The target is 7-cyano-7-deazaguanine synthase from Bacillus.

Target sequence: MDTIVLLSGGVDSTALIEYHLTRKDNVSTLFIDYSQKSVNSEYQAAKAISGHYNVPFFKQNMESLVNETGEYKCRNAKFILTACGYLRKTSGLISLGIHTGSIYYDTTKEFVEDIQKLLDGYYGGTVKLVTPFLNYTKKQVYQYSLKTNLPLHLTFSCENSDSKPCGTCGSCIDRSMLNDLILNKKNK

Starting binder: DLQQRLAKIYEMILENDDLTEEDKQQIRQIIAEAERAVKNAKSENERQYFEQQIEILKEILEAQ

Modelled complex:
Amino acid sequence: MDTIVLLSGGVDSTALIEYHLTRKDNVSTLFIDYSQKSVNSEYQAAKAISGHYNVPFFKQNMESLVNETGEYKCRNAKFILTACGYLRKTSGLISLGIHTGSIYYDTTKEFVEDIQKLLDGYYGGTVKLVTPFLNYTKKQVYQYSLKTNLPLHLTFSCENSDSKPCGTCGSCIDRSMLNDLILNKKNK
Amino acid sequence: DLQQRLAKIYEMILENDDLTEEDKQQIRQIIAEAERAVKNAKSENERQYFEQQIEILKEILEAQ
């Protein structure tokens, strides 16, 4: 299946590439520049990861329309609709690395179902949103990354810094928790 | 390759309670390789990644 992976440079989105390559899908990656604080480091990571897997890499610029609280409304929906334009024959898979357990609508099973209804209206059922890790815990994604030898050294997971990870944002904390699984196993 | 060796060692650690002396020697070799990777890192992100792995592996050896 023709597949567009939404690649942000982090572990979760990198795991999508491996998942689809194992299924023999025809993978291309799409990085979206929406003027996020860490955009340059994310871009370099996404480019390096795509090169590691030897898959086509696309970049799309998007104007950042954040609200007064810094929130970018409808972000995942915009990414999915943008990715549809990269499908060669208006058919295939859009792959997104989200997990349930957040309060955000666009990380829920309901959102996946709602977007699929919208895509079915436009494409007649030829375009599917795929969220392979929706029901995975962070530990399960990390274990998958070890088992499949993901290029973790190429990944970048900071929201606040464009060079050195800040160590304090949610993405940095999540990355540190993946490493802590090893430490807690042996220190306890 | 270094990342592959790290992944295999971490899988072994997650699946087993005790390390053999052979395992510990392999960990010491990986630490040496990671220290070279820190010196040759192409980005601050890659340097920090390998620095964190070295710290983890040294703590594992100390706990033995």

All structures and binding effects described here are computed, not measured.

## Variant 1: E11D and E46W

The binder's Glu11, in helix 1, lies against the target's Leu146 and Lys147, while Glu46, in helix 3, grazes target His153. The variant scores far below the starting design, which remains the running best. It cannot be placed reliably on the target. Aspartate may bring its charge too close to Leu146, or tryptophan may crowd the edge of the site.

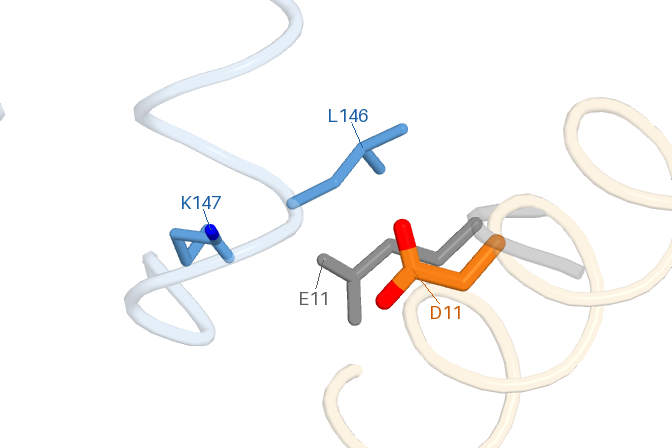
E11D overlaid on the earlier pose near target Leu146 and Lys147, with the old side chain gray, the new one orange and target residues blue. Dashes in these pictures mark polar contacts in a single prediction; a bond that most other predictions lack is treated as absent in the text.

## Variant 2: N45D and Q52K

In binder helix 3, Asn45 hydrogen-bonds to the backbone of target Thr155 and rests on Phe156; Gln52 just reaches target Asn179. The modelled interface deteriorates sharply, and both mutations are dropped. No dependable pose emerges. Aspartate cannot donate a side-chain hydrogen bond as asparagine does, which could matter at Thr155, though Lys52 may contribute too.

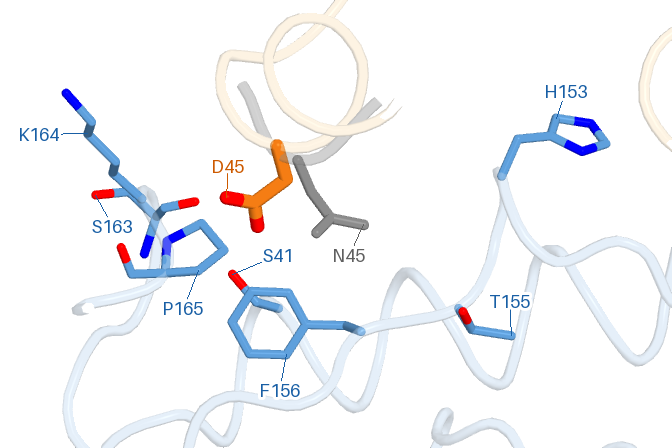
N45D overlaid on the earlier pose, with target His153, Thr155, Phe156 and Lys164 among its surroundings.

## Variant 3: Y10L and Q53G

Binder Tyr10, in helix 1, covers the target's Leu146 and Ile182, and Gln53, in helix 3, brushes Asn179. This pair is predicted to be strongly deleterious and is not kept. The binder's position becomes uncertain. Leucine may be too small to span the hydrophobic patch, and glycine tends to destabilize helices.

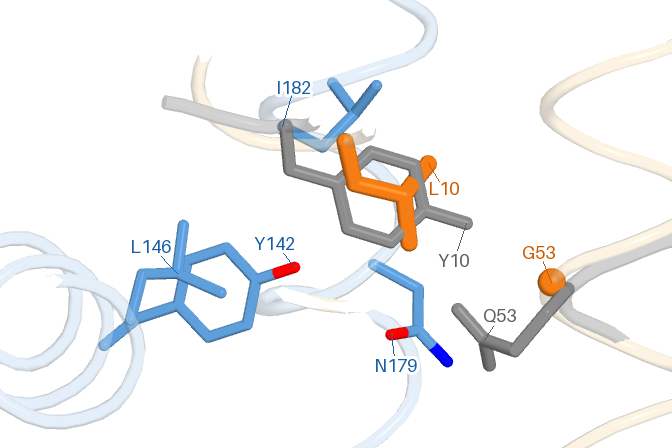
Y10L and Q53G overlaid on the earlier pose near target Tyr142, Leu146, Asn179 and Ile182.

## Variant 4: E44W and I56V

In binder helix 3, Glu44 touches target Lys164, and Ile56 sits against Asn179, Ile182 and Leu183. The mutations are predicted to be neutral together, so the running best stands. Trp44 meets Ser163 as well as Lys164, Val56 keeps all of isoleucine's partners, and binder Ile60 now reaches Leu183. Valine seems large enough for this hydrophobic spot.

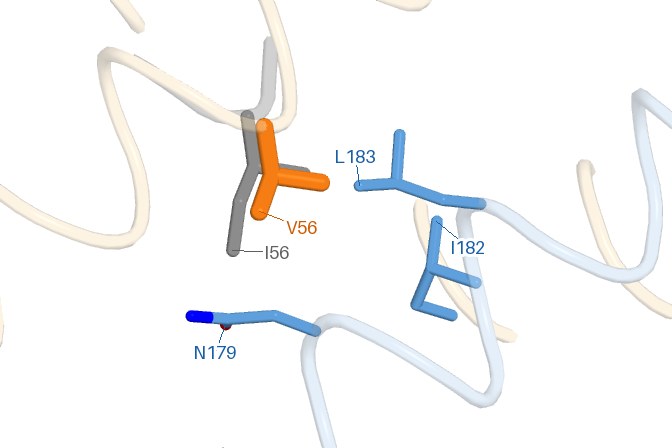
I56V beside target Asn179, Ile182 and Leu183.

## Variant 5: L14N and I60Q

The binder's Leu14, in helix 1, contacts target Leu181 and Ile182; its Ile60, in helix 3, contacts Ile182 and Lys186. The variant is predicted to bind much worse and is discarded. It has no well-defined placement. Both mutations put polar amides against Ile182, probably removing hydrophobic contact without supplying hydrogen bonds in return.

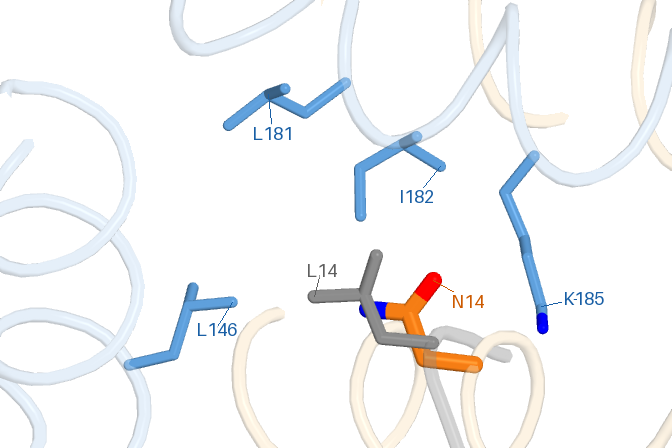
L14N overlaid on the earlier pose near target Leu146, Leu181, Ile182 and Lys185.

## Variant 6: N45D and A63S

Binder Asn45 engages the target's Thr155 backbone and Phe156, while Ala63, at the end of helix 3, only skims Lys186. The result scores far below the running best and is set aside. Again the pose is unreliable. Two large losses now share N45D, and A63S is a small peripheral change, so the aspartate is the likelier cause.

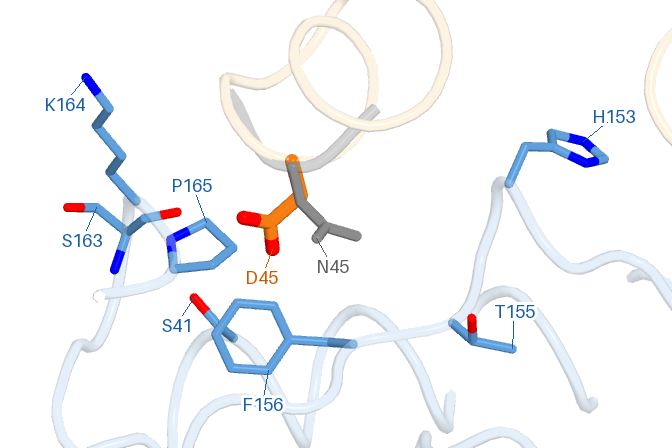
N45D overlaid on the earlier pose near target Thr155, Phe156, Ser163 and Pro165.

## Variant 7: I13D and D17F

Binder Ile13, in helix 1, leans on target Lys186. Asp17, in the following loop, forms a salt bridge with target Lys185 and a backbone hydrogen bond to Lys186. The modelled interface deteriorates greatly, leaving the running best unchanged. The binder finds no trustworthy position. Phenylalanine cannot keep the salt bridge, and an aspartate at 13 may be a poor substitute for nonpolar contact with the lysine's stem.

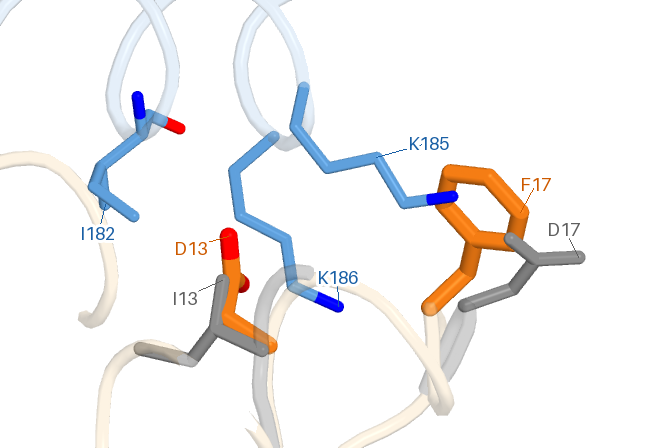
I13D and D17F overlaid on the earlier pose near target Ile182, Lys185 and Lys186.

## Variant 8: Y49H and E59Y

In binder helix 3, Tyr49 lies over target Leu152 and His153, and Glu59 touches Leu183. Much worse binding is predicted, and neither mutation is retained. With the pose in doubt, the new contacts are unknown. The smaller, more polar histidine may cover Leu152 poorly, although Tyr59 could also be responsible.

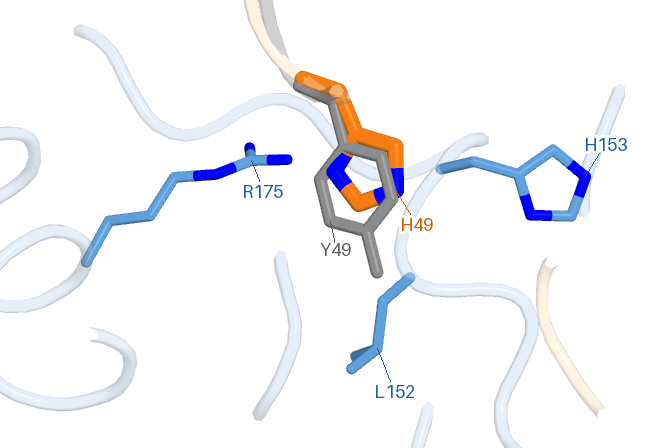
Y49H overlaid on the earlier pose near target Leu152, His153 and Arg175.

## Variant 9: E11L and E59D

Binder Glu11 rests on the target's Leu146 and Lys147, and Glu59 on Leu183. The variant scores about level with the running best and does not replace it. Leu11 keeps both contacts, whereas the shorter Asp59 hardly reaches Leu183. Position 11 therefore seems not to need a charge, though a gain there could be masking a loss at 59.

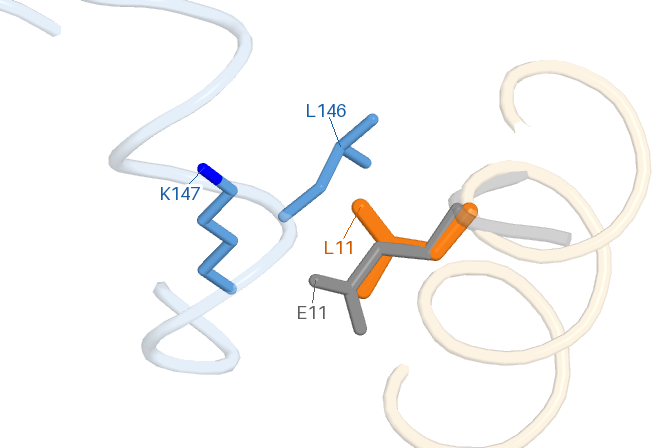
E11L beside target Leu146 and Lys147.

## Variant 10: L14Y and F50R

The binder's Leu14 sits against target Leu181 and Ile182, and its Phe50, in helix 3, against His153. The combination is predicted to be highly deleterious and is dropped. No convincing complex results. Tyrosine may be too bulky for leucine's place, while arginine trades an aromatic contact for a flexible, charged chain.

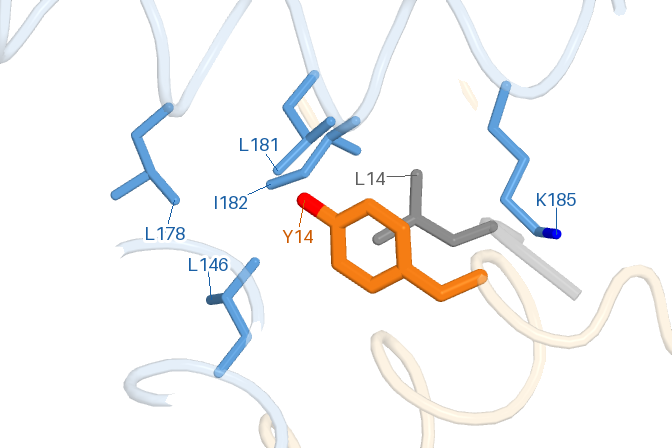
L14Y overlaid on the earlier pose near target Leu146, Leu178, Leu181, Ile182 and Lys185.

## Variant 11: E11K and F50L

Binder Glu11 contacts target Leu146 and Lys147, and Phe50 contacts His153. This variant scores far below the running best, still the starting design. Its placement is uncertain. Lys11 could be repelled by Lys147, and leucine lacks the flat ring that may suit His153; the two effects cannot be separated.

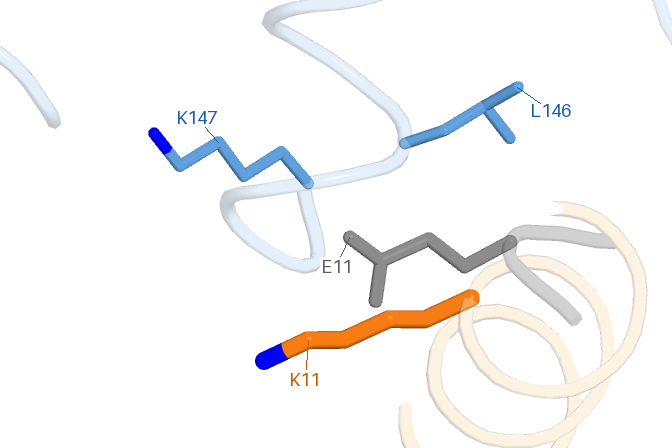
E11K overlaid on the earlier pose near target Leu146 and Lys147.

## Variant 12: Q48Y and I56V

In binder helix 3, Gln48 meets the target's loop residues Lys164 and Pro165, and Ile56 meets Asn179, Ile182 and Leu183. The modelled interface improves, and this variant becomes the running best with both mutations. Each new residue keeps its predecessor's partners. Aromatic rings fit well against proline and the stem of lysine, and I56V was part of a neutral pair earlier, so Tyr48 is the more plausible source of the gain.

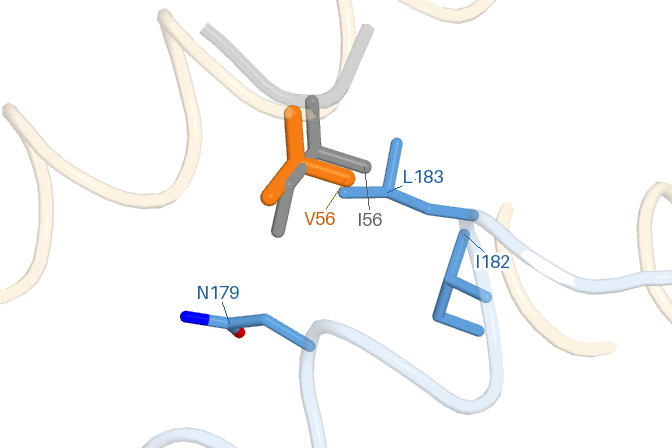
I56V next to target Asn179, Ile182 and Leu183.

## Variant 13: E11L and Y48W

In the running best, binder Glu11 touches only target Leu146, and Tyr48 lies on Lys164 and Pro165. The variant is predicted to bind better, so both mutations carry forward in a new running best. Leu11 contacts Leu146 and Lys147, and Trp48 extends to target Arg175. Elsewhere, binder Leu14 reaches Lys185, Asn45 hydrogen-bonds to Arg175, and Gln52 to Asn179. The larger ring may bridge the loop and the arginine while leucine suits Leu146, but neither mutation is tested alone.

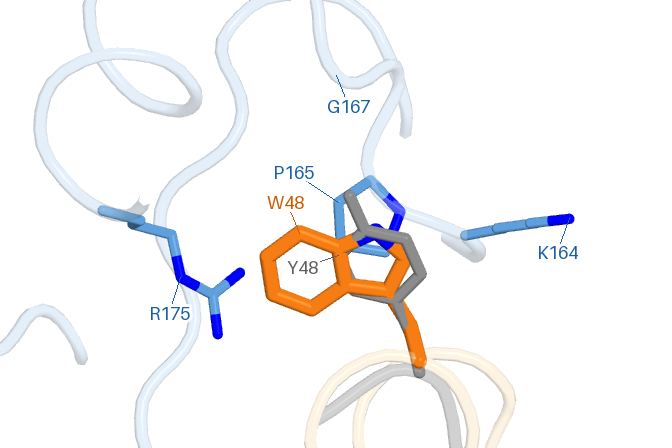
Y48W among target Lys164, Pro165, Gly167 and Arg175.

## Variant 14: E46A and W48F

Binder Glu46 grazes target His153, and Trp48 spans Lys164, Pro165 and Arg175. The variant scores below the running best and is not kept. Ala46 still grazes His153, but Phe48 falls short of Arg175. The binder also loses Asn45's bond to Arg175, Glu44's contact with Lys164 and Leu14's with Lys185, while Gln53 gains a hydrogen bond to Asn179. Reduced reach at 48 is the likely explanation, although Ala46 may play a part.

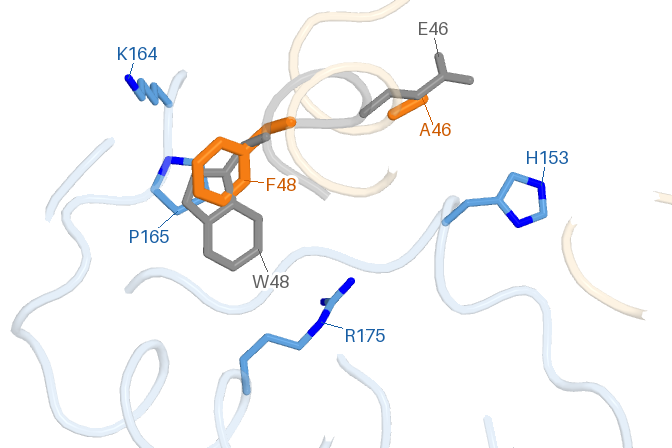
W48F and E46A near target His153, Lys164, Pro165 and Arg175.

## Variant 15: Q4G and F50P

Binder Gln4, early in helix 1, touches target Asn149, and Phe50 rests on His153. The modelled interface deteriorates severely, and the running best stands. Gly4 makes a backbone hydrogen bond to Asn149, but Pro50 has no persistent target contact. Binder Ile13 gains contact with Ile182, while Leu14 loses Lys185 and Gln52 its bond to Asn179. Proline removes the ring and probably distorts helix 3, and glycine may loosen helix 1.

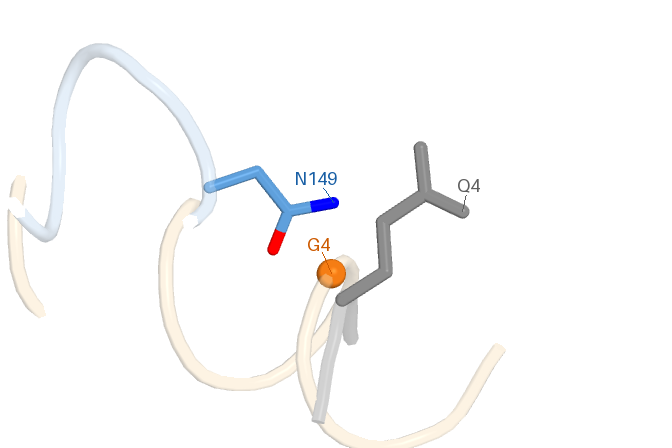
Q4G beside target Asn149.

## Variant 16: Y10Q and E44A

Binder Tyr10 now covers target Leu146, Leu178 and Ile182, and Glu44 touches Lys164. The pair is predicted to be deleterious and is discarded. Gln10 loses Leu178, whereas Ala44 still meets Lys164. Binder Ile13 picks up Ile182, Gln53 replaces Gln52 in bonding to Asn179, and Leu14 loses Lys185. As with leucine earlier, a smaller residue at 10 probably covers the hydrophobic patch less well.

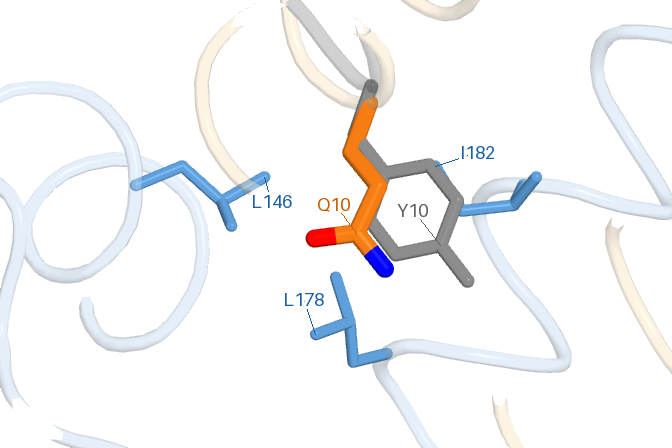
Y10Q near target Leu146, Leu178 and Ile182.

## Variant 17: L11F and E59L

The binder's Leu11 lies against target Leu146 and Lys147, and its Glu59 against Leu183. This variant is predicted to bind worse, and neither mutation is kept. Both new residues retain those partners, and the only loss is binder Leu14's contact with Lys185. The contacts do not clearly explain the decline.

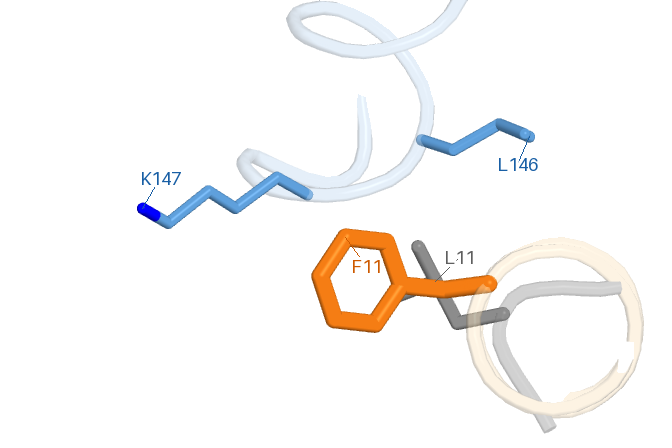
L11F beside target Leu146 and Lys147.

## The final design

The best design overall is variant 13, which carries E11L, Q48W and I56V. It scores far above the starting design, and its interface is predicted with confidence.

Final binder: DLQQRLAKIYLMILENDDLTEEDKQQIRQIIAEAERAVKNAKSENERWYFEQQIEVLKEILEAQ

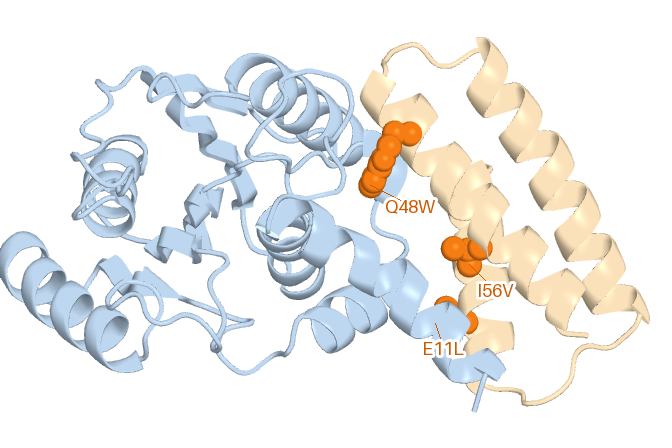
The whole final complex, with the target pale blue, the binder pale orange and the side chains that differ from the start as orange spheres.

## What the target wants

The predictions favor hydrophobic cover for the target's Leu146, Leu178, Leu181, Ile182 and Leu183. The binder supplies it with a large aromatic at 10 and aliphatic residues at 11, 14, 56 and 60. Along helix 3 they also favor aromatics: Tyr49 and Phe50 around target His153, and Trp48 across Lys164, Pro165 and Arg175.

The favored polar contacts come from binder Asn45, to the Thr155 backbone and Arg175; Gln52, to Asn179; and Asp17, to Lys185 and Lys186.

Since every variant pairs two mutations, the cautions are inferences. The predictions argue against aspartate at binder position 45, smaller residues at 10, 48 or 49, polar or bulky replacements at 14, and loss of the ring at 50 or the acid at 17. They also disfavor aspartate or lysine at 11 and glycine or proline within the helices. Extra hydrophobic bulk at 11, 44 or 59 brings no predicted gain in the pairs tried, beyond the leucine retained at 11.